Researcher: What surface of the target does this antibody Fv cover?

Modeller: An arginine-rich patch of helices, strand and loops on a YlxR family protein from Micrococcales. Every structure and binding effect we discuss is computed, not measured.

Researcher: The target sequence is: MRTCVGCRRRDSQSNLLRVVRTSSGRLQADVRHCMPGRGAWLHPDRACLASALRRGGFSRSFRGEADASGLEDQIMFDAPAVSVGNNAREQPESRSDT

The starting design is: VH: QVQLQQPGTDLVKPGASVKLSCKASGYISKYAFLHWVKQRPGQGLEWIGNILPYYGDTNQNEKFKNKATLTVDKSSSTAYMHLSSLTSEDSAVYYCAIEEDDVDYWGQGTTLTVSS VL: DIVMTQSQKFMSTSVGDRVSVTCKASQNIEGDVAWYQQKPGQSPKALIYSANKRQSGVPDRFTGSGSGTDFTLTISDVQSEDLTEYFCEQVFLDPDTFGGGTKLEIK

The predicted pose of the binder on its target:
């Protein structure tokens, strides 16, 4: 169980994205949970990302500056479970299998 | 600086529904939350929920999940709160507020009166 | 839900005094507290965010302090326009919750 830095609720690590801060201070998604160093945990949804960015959740978790530029593009956001054609993410009203 | 416009008053009958509006002017970032807050006379403030105006994603207080529905019309920069099955307990001032980069901007509130 | 308790509903003070309004959270909320002023018939006005950071345009006589569960809004050199109501809010966990308010009155 880990705490989401966005919503502050606990959840299993399988439902959370691990985010690490590189030596340059840039935040990076660690999908495989294999990157070294301190990790922050985030639900892969836009509200949790917005909360973490807006309220300094990453800077608090990493105890210092945290450059979140480009982080949004590395996140596969959870969409409602919806069947999508050949791409689980690509259909713009069409985003998942059911 | 953001400004939020709300209608000053609304009078409705019990059992009806109402759609309260909150029109934003000025810049709002894609990670800003728009909040809705209820205040009954002589009572404190209650958080109803919020919405990300850019994305449409919402979070709601469980207490209001069957009472309030939050939406946004991006083309008009207007957030809406739909209140259903109105009773006298829904008579209150309803505020919208923008939370962006630790800066809060509040609308002037809409006074809703539910009366026979 | 996190309960925010403002134990003093009313406080008497005089212009020029120093007064402290307190707020207690039912659990550790770190520094995720905001303070609001509300005059009769008006919307809340944000004063303090993150427990101790002043909103832009708020006079220096308003200061916030505390962390964890105990938070304080201090008004130094009270002005007549400050004799109104103050609320704390926690923004640590949804749903956001507010204190019951503290009205400052003329002594």
């Amino acid at each position: 169980m880990r705490t989401c830095v966005g919503c502050r609720r606990r959840d299993s690590q399988s439902n959370l994205l691990r985010v690490v801060r590189t030596s340059s201070g840039r935040l990076q998604a660690d999908v495989r949970h294999c990157m070294p160093g301190r990790g922050a945990w985030l639900h892969p949804d836009r509200a949790c990302l917005a909360s973490a960015l807006r309220r300094g959740g990453f800077s608090r978790s990493f105890r210092g500056e945290a450059d979140a530029s480009g982080l949004e593009d590395q996140i596969m956001f959870d969409a409602p479970a919806v069947s999508v054609g050949n791409n689980a993410r690509e259909q713009p009203e069409s985003r998942s299998d059911t | 600086q953001v400004q939020l416009q709300q209608p000053g008053t609304d009078l409705v009958k019990p059992g009806a529904s109402v759609k309260l509006s909150c029109k934003a002017s000025g810049y709002i970032s894609k990670y800003a939350f728009l909040h809705w807050v209820k205040q009954r006379p002589g009572q404190g403030l209650e958080w109803i929920g919020n919405i990300l105006p850019y994305y449409g994603d919402t979070n709601q207080n469980e207490k209001f999940k069957n009472k309030a529905t939050l939406t946004v019309d991006k083309s008009s920069s207007t957030a809406y709160m739909h209140l259903s099955s109105l009773t006298s307990e829904d008579s209150a001032v309803y505020y919208c507020a923008i939370e962006e980069d630790d800066v809060d901007y509040w609308g002037q509130g809409t006074t809703l009166t539910v009366s026979s | 839900d996190i309960v925010m308790t403002q134990s003093q509903k009313f406080m008497s003070t005089s212009v020029g005094d120093r007064v402290s309004v307190t707020c207690k959270a039912s659990q550790n909320i770190e520094g995720d507290v905001a303070w609001y002023q509300q005059k009769p018939g008006q919307s809340p006005k944000a004063l303090i965010y993150s427990a101790n950071k002043r909103q832009s345009g708020v006079p220096d006589r308003f200061t916030g302090s505390g962390s964890g569960t105990d938070f304080t809004l201090t008004i130094s050199d009270v002005q007549s326009e400050d004799l109104t109501e103050y609320f704390c809010e926690q923004v640590f966990l949804d749903p956001d919750t507010f204190g019951g308010g503290t009205k400052l009155e003329i002594k």

Numbering runs sequentially along each chain, and residues without a VH or VL label are the target's. I'm tempted to drop VL Asp96→Tyr from the panel. Would that mean missing a better binder?

Modeller: Yes, it is predicted to bind better, and it becomes the parent sequence. The contacts don't explain why. In CDR-L3, the aspartate only grazes Arg55 and the tyrosine has no steady partner. The pose shifts, costing VL Val91 its backbone hydrogen bond to Arg55.

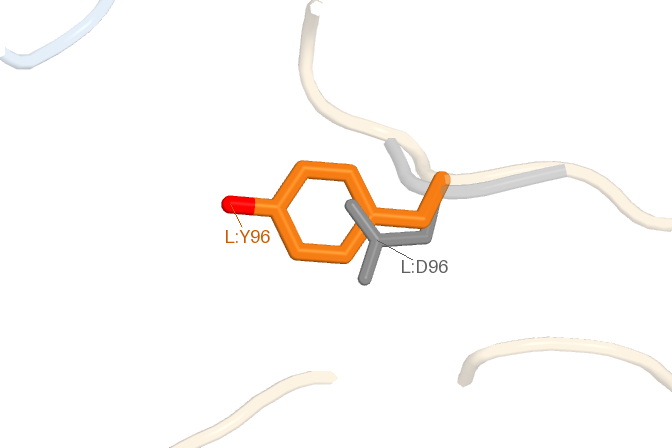
VL Asp96→Tyr, with the old side chain gray, the new one orange, and no target residue (blue in these close-ups) near enough to draw. Here and below, any dashes link polar atoms that lie close in one sampled model; some don't hold up in repeat predictions, and the text doesn't count them.

Researcher: Should VH Tyr27→Ile with VH Asp101→Glu be considered a downgrade?

Modeller: No, it is predicted to be a lateral move, so the parent sequence stays. VH position 27, in CDR-H1, makes no steady contact either way, and both acids in CDR-H3 only brush Arg54. A shifted pose adds bonds to Arg54 and Arg55 without a net benefit.

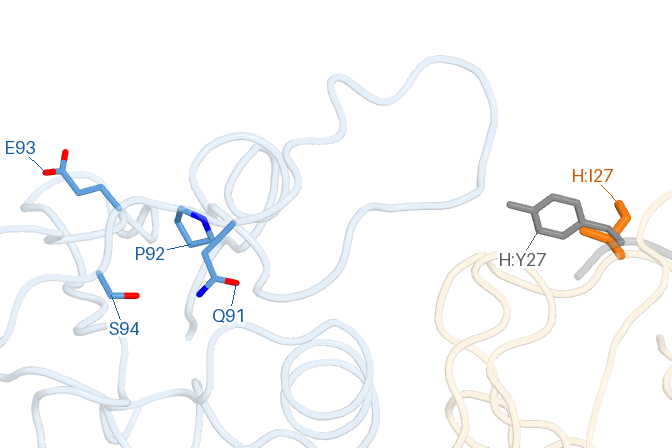
VH Tyr27→Ile beside target Gln91, Pro92, Glu93 and Ser94.

Researcher: Would you expect VH Tyr55→Asn with VL Asp94→Thr to destabilise the complex?

Modeller: Yes, severely, in the prediction. VH Tyr55, in CDR-H2, lies against Arg46 and hydrogen bonds to it and Glu72, while VL Asp94, in CDR-L3, forms a salt bridge and backbone hydrogen bond with Arg9. The variant has no reliable pose, so I can't divide the blame.

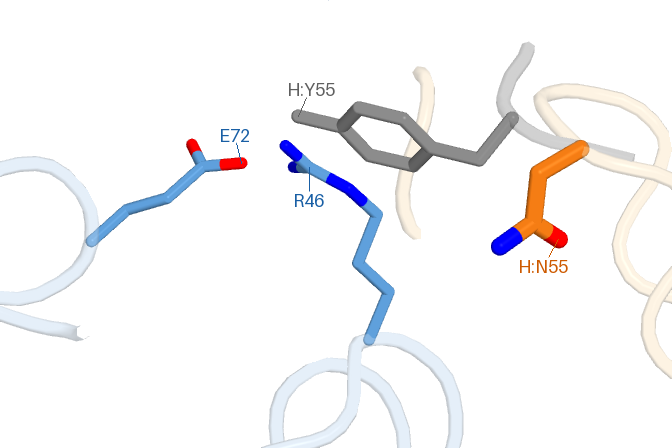
VH Tyr55→Asn with target Arg46 and Glu72.

Researcher: If the binder carried VH Tyr27→Leu, would binding get stronger?

Modeller: No, predicted binding stays about the same, and the tyrosine remains. The pose shifts and VL Val91 regains its bond to Arg55, but leucine, like tyrosine and isoleucine here, finds no lasting contact.

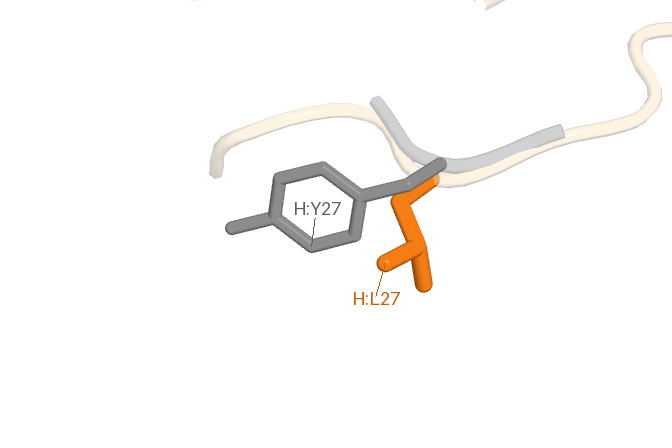
VH Tyr27→Leu, with no target residue close enough to draw.

Researcher: Does VL Val91→Asp with VL Phe92→Trp help or hurt?

Modeller: It helps predicted binding, and both CDR-L3 replacements join the parent sequence. Where valine rests against Arg55, aspartate makes a salt bridge and a backbone hydrogen bond, although VH Glu99 loses its own bridge to that arginine. Tryptophan keeps phenylalanine's packing on Arg8 and adds a backbone hydrogen bond. An acid and a broad ring both suit arginine, so either could be responsible.

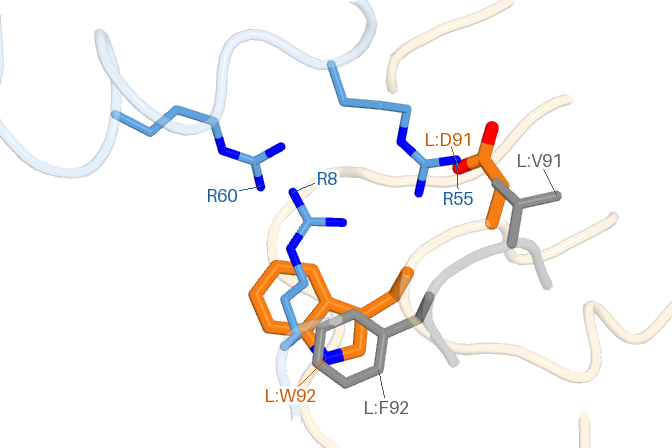
VL Val91→Asp and VL Phe92→Trp with target Arg8, Arg55 and Arg60.

Researcher: What affinity change is expected for VH Tyr31→Phe with VH Leu52→Trp?

Modeller: A large predicted decrease. VH Tyr31, in CDR-H1, sits against Leu49, Ala50, Leu53 and Glu72 and hydrogen bonds to that glutamate. VH Leu52, in CDR-H2, covers Arg46 and Ala50. No dependable pose emerges for the variant; the missing hydroxyl or tryptophan's bulk might be the cause.

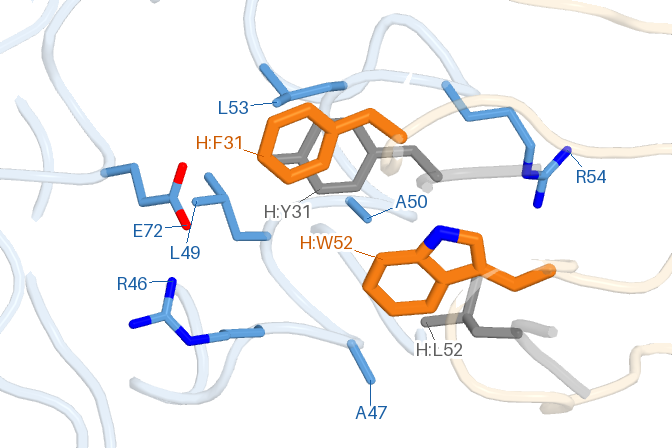
VH Tyr31→Phe and VH Leu52→Trp with target residues including Arg46, Ala50, Leu53 and Glu72.

Researcher: Would skipping VH Glu100→Lys with VL Gly31→Ile mean missing a better binder?

Modeller: Yes, predicted binding improves, so both carry forward. In CDR-L1, isoleucine packs against Arg60, which glycine hardly reaches. In CDR-H3, lysine gives up glutamate's faint contact with Arg54. The pose shifts, and VH Glu99, VH Asp102 and VH Asp104 all gain salt bridges to Arg55, while VL Asp91 and VL Trp92 lose their backbone hydrogen bonds. The benefit may come from this rearrangement as much as from either side chain.

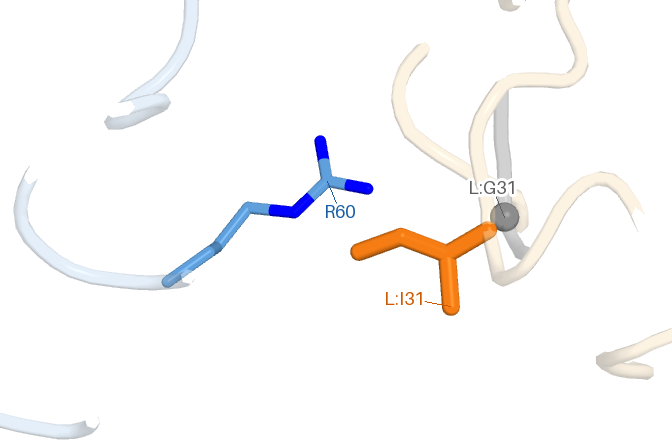
VL Gly31→Ile with target Arg60.

Researcher: Is VH Pro53→Leu with VL Asp94→Tyr a downgrade?

Modeller: No, it is essentially level in the prediction, and neither is adopted here. VH position 53, in CDR-H2, has no steady contact before or after. The tyrosine only skims Arg9 and Ser51, surrendering aspartate's bonds to Arg9, while VL Trp92 recovers its hydrogen bond to Arg8. The Arg9 salt bridge appears dispensable.

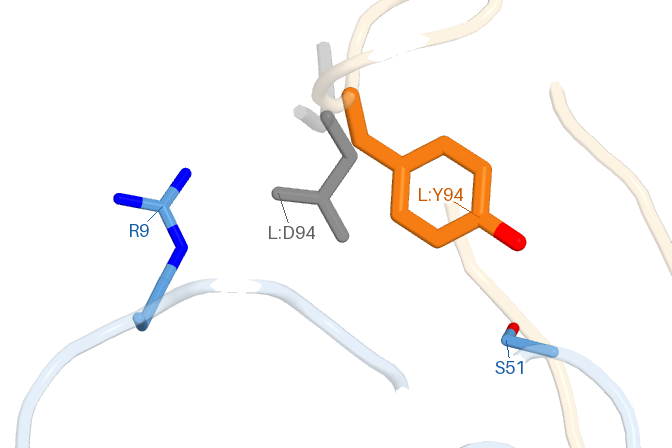
VL Asp94→Tyr with target Arg9 and Ser51.

Researcher: Would VH Tyr31→Ala with VL Asp91→Glu destabilise the complex?

Modeller: Yes, it is predicted to be less stable. Of the tyrosine's broad footprint, alanine keeps only Ala50, and neighbouring VH Lys30 loses its salt bridge to Glu72. Glutamate bridges Arg54 and Arg55 just as aspartate does, so the missing tyrosine is the likelier cause.

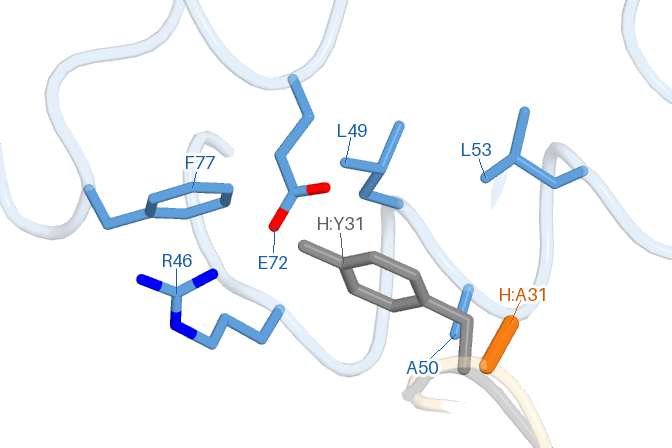
VH Tyr31→Ala with target residues including Leu49, Ala50, Leu53 and Glu72.

Researcher: Would binding get stronger with VH Asp102→Ile?

Modeller: No, it is predicted to weaken. Isoleucine loses the salt bridge to Arg55 and finds no other partner. VH Glu99 and VH Asp104 lose their bridges too, and VL Ile31 leaves Arg60. New hydrogen bonds from CDR-L3 to Arg55 don't compensate. This lone replacement suggests that the aspartate holds the acidic cluster in place.

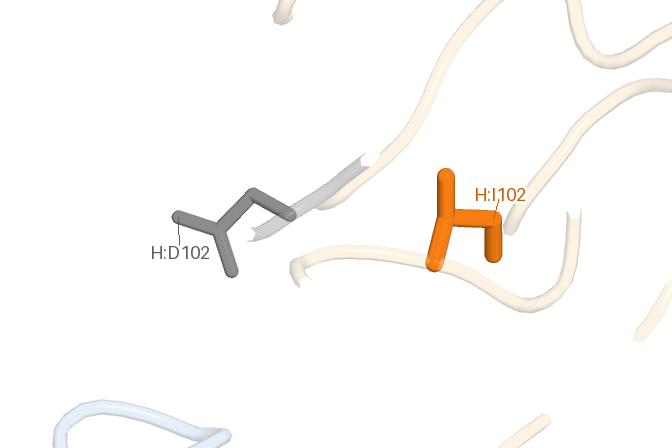
VH Asp102→Ile, with no target residue close enough to draw.

Researcher: Does VH Asp57→Asn with VL Asp94→Tyr help or hurt?

Modeller: It helps in the prediction, and both enter the parent sequence. In CDR-H2, asparagine settles against Arg46, where aspartate barely reaches Arg46 and Ala47. The tyrosine again gives up the bonds to Arg9 as VL Trp92 regains its bond to Arg8. Its earlier pairing changed little, which points to the asparagine, though that isn't tested alone. An acid is apparently not always the best neighbour for arginine.

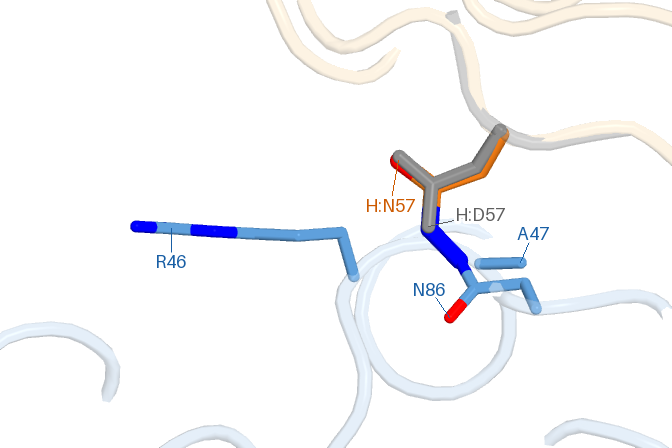
VH Asp57→Asn with target Arg46, Ala47 and Asn86.

Researcher: What is the expected affinity change for VL Asp32→Gln with VL Gln55→Glu?

Modeller: A steep predicted drop. VL Asp32, in CDR-L1, bridges Arg8 and Arg60, which neutral glutamine only grazes, and VL Glu30 also loses its bridge to Arg60. In CDR-L2, the new glutamate stays as marginal to Arg55 as the glutamine it replaces. The lost salt bridges probably dominate.

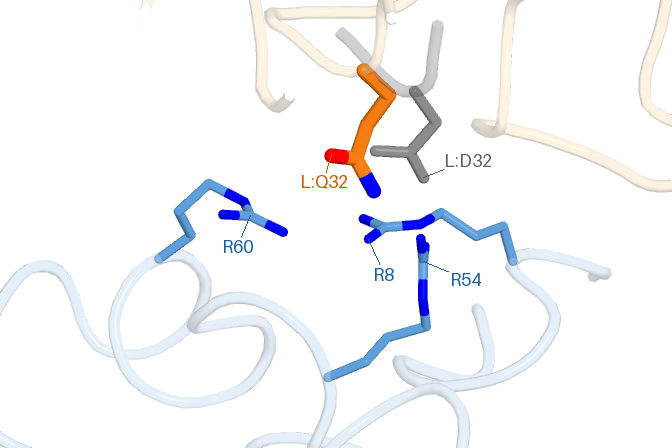
VL Asp32→Gln with target Arg8, Arg54 and Arg60.

Researcher: If I drop VH Tyr55→Met with VL Tyr94→Ile, do I miss a better binder?

Modeller: No, predicted binding declines sharply. Methionine still lies against Arg46 but lacks tyrosine's hydrogen bonds to it and Glu72. Isoleucine gains a backbone hydrogen bond to Arg9, yet the pose shifts, and VH Asn57 and VH Asp102 lose their contacts. Packing alone seems insufficient at VH position 55.

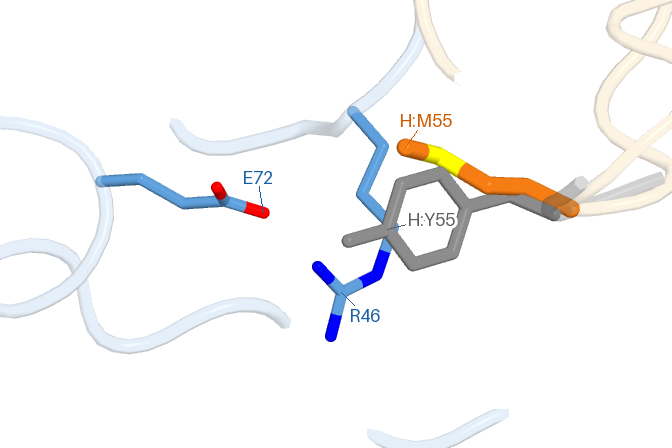
VH Tyr55→Met with target Arg46 and Glu72.

Researcher: Should VH Tyr31→Lys with VL Tyr49→Phe count as a downgrade?

Modeller: Yes, a predicted downgrade. Lysine touches only Leu53, losing the other packing and the hydrogen bonds to Arg46 and Glu72, and it forms no salt bridge with that glutamate. The framework phenylalanine preserves tyrosine's packing on Arg55, so I suspect the VH replacement.

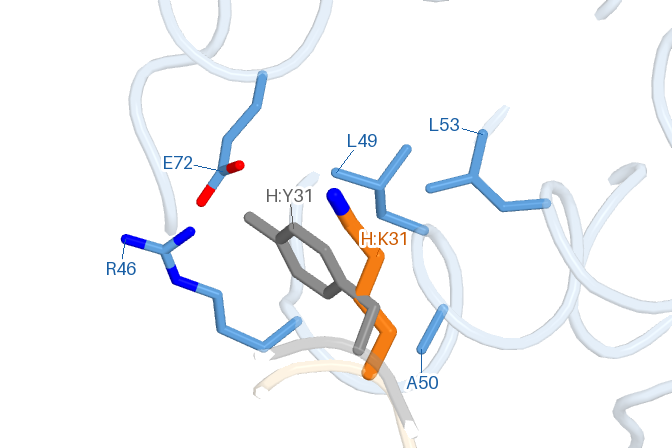
VH Tyr31→Lys with target Arg46, Leu49, Ala50, Leu53 and Glu72.

Researcher: Would you expect VH Leu52→Ile with VL Gln55→Arg to destabilise the complex?

Modeller: Yes, the predicted destabilisation is large. Isoleucine keeps Arg46 and trades Ala50 for Ala47. The new arginine turns a faint contact into a positive charge beside the target's Arg55, and VH Asp102 and VH Asp104 lose their bridges there. Repulsion is plausible, though the isoleucine may contribute.

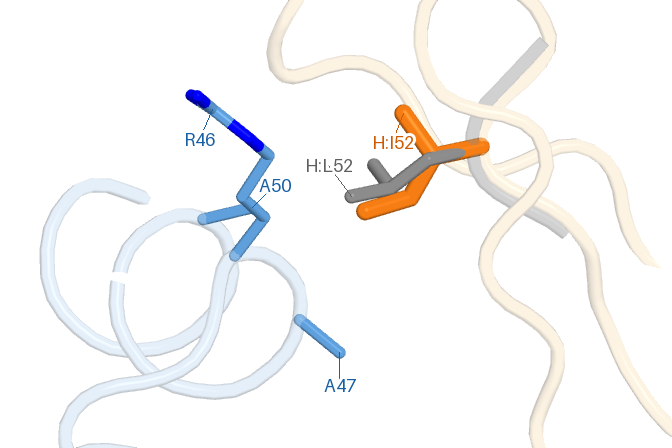
VH Leu52→Ile with target Arg46, Ala47 and Ala50.

Researcher: If the binder carried VL Ile31→Val and VL Tyr49→Thr, would it bind more tightly?

Modeller: No, it is predicted to bind less tightly. The shorter valine scarcely reaches Arg60, and threonine loses the ring's packing on Arg55. In the shifted pose, VL Asp32 gains a bridge to Arg55, but VH Glu99, VH Asp102 and VH Asp104 lose theirs. Both side chains may be too small.

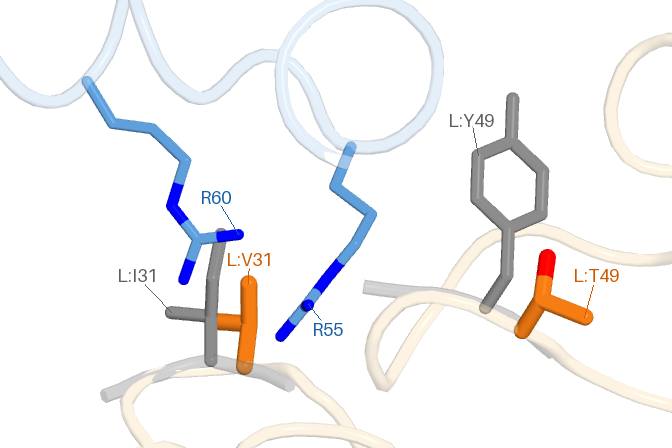
VL Ile31→Val and VL Tyr49→Thr with target Arg55 and Arg60.

Researcher: Does VH Tyr31→Ile with VH Asp104→His help or hurt?

Modeller: It hurts predicted binding badly. Isoleucine retains only Ala50 and Leu53, with none of tyrosine's hydrogen bonds. Histidine loses aspartate's bridge to Arg55, and those from VH Glu99 and VH Asp102 go too. Two parts of the interface suffer at once.

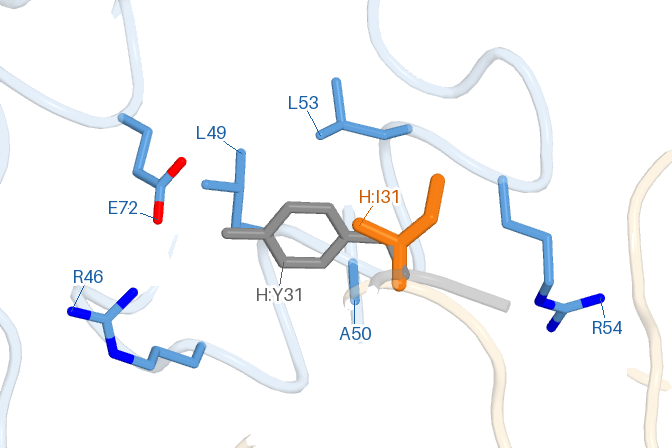
VH Tyr31→Ile with target residues including Ala50, Leu53 and Glu72.

Researcher: What affinity change is expected for VH Tyr31→Phe with VH Tyr55→Asp?

Modeller: A predicted decrease. Phenylalanine keeps the packing on Leu49, Ala50, Leu53 and Glu72, and aspartate still touches Arg46, though without a salt bridge. Both lose their hydrogen bonds to Arg46 and Glu72, which suggests that the tyrosine hydroxyls matter, without separating their contributions.

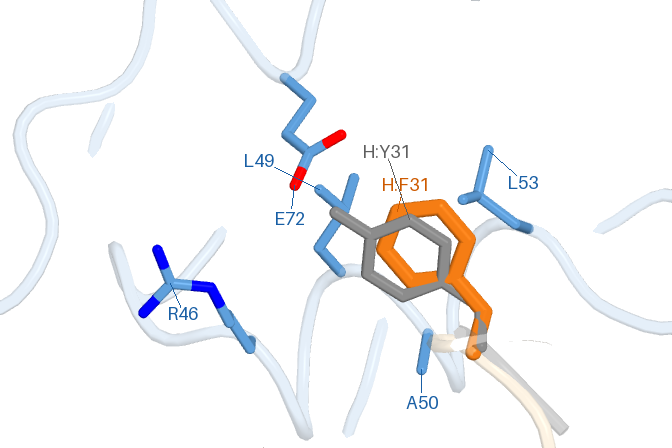
VH Tyr31→Phe with target Arg46, Leu49, Ala50, Leu53 and Glu72.

Researcher: Which design comes out best overall?

Modeller: The parent sequence carrying VH Asp57→Asn and Glu100→Lys, plus VL Gly31→Ile, Val91→Asp, Phe92→Trp, Asp94→Tyr and Asp96→Tyr. It is predicted to bind far better than the starting design, with a confidently modelled interface.

Its sequence is: VH: QVQLQQPGTDLVKPGASVKLSCKASGYISKYAFLHWVKQRPGQGLEWIGNILPYYGNTNQNEKFKNKATLTVDKSSSTAYMHLSSLTSEDSAVYYCAIEKDDVDYWGQGTTLTVSS VL: DIVMTQSQKFMSTSVGDRVSVTCKASQNIEIDVAWYQQKPGQSPKALIYSANKRQSGVPDRFTGSGSGTDFTLTISDVQSEDLTEYFCEQDWLYPYTFGGGTKLEIK

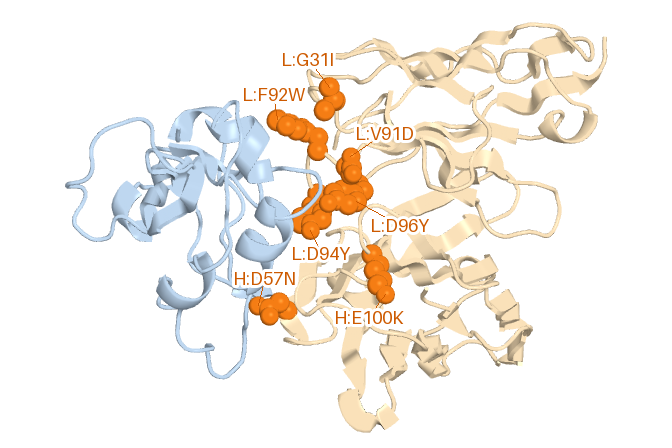
The final complex, with the target pale blue, the binder pale orange and side chains that differ from the start as orange spheres.

Researcher: So what does this target want from a binder?

Modeller: The predictions favor tyrosines at VH positions 31 and 55, combining packing on the helical surface with hydrogen bonds to Arg46 and Glu72. VH Lys30, VH Phe33, VH Leu52 and VH Asn57 complete that side.

They also favor acids placed to form salt bridges: VH Glu99, VH Asp102, VH Asp104 and VL Asp91 around Arg55, and VL Glu30 and VL Asp32 toward Arg60, with the latter also reaching Arg8. Sizeable side chains pack against those arginines: VL Tyr49 on Arg55, VL Ile31 on Arg60, and VL Trp92 and VL Leu93 on Arg8.

They argue against replacing either VH tyrosine, neutralising those bridging acids, shrinking the packing residues or putting positive charge beside Arg55, though most of that evidence comes from paired replacements. More negative charge is not automatically better, since the best design gives up several acids.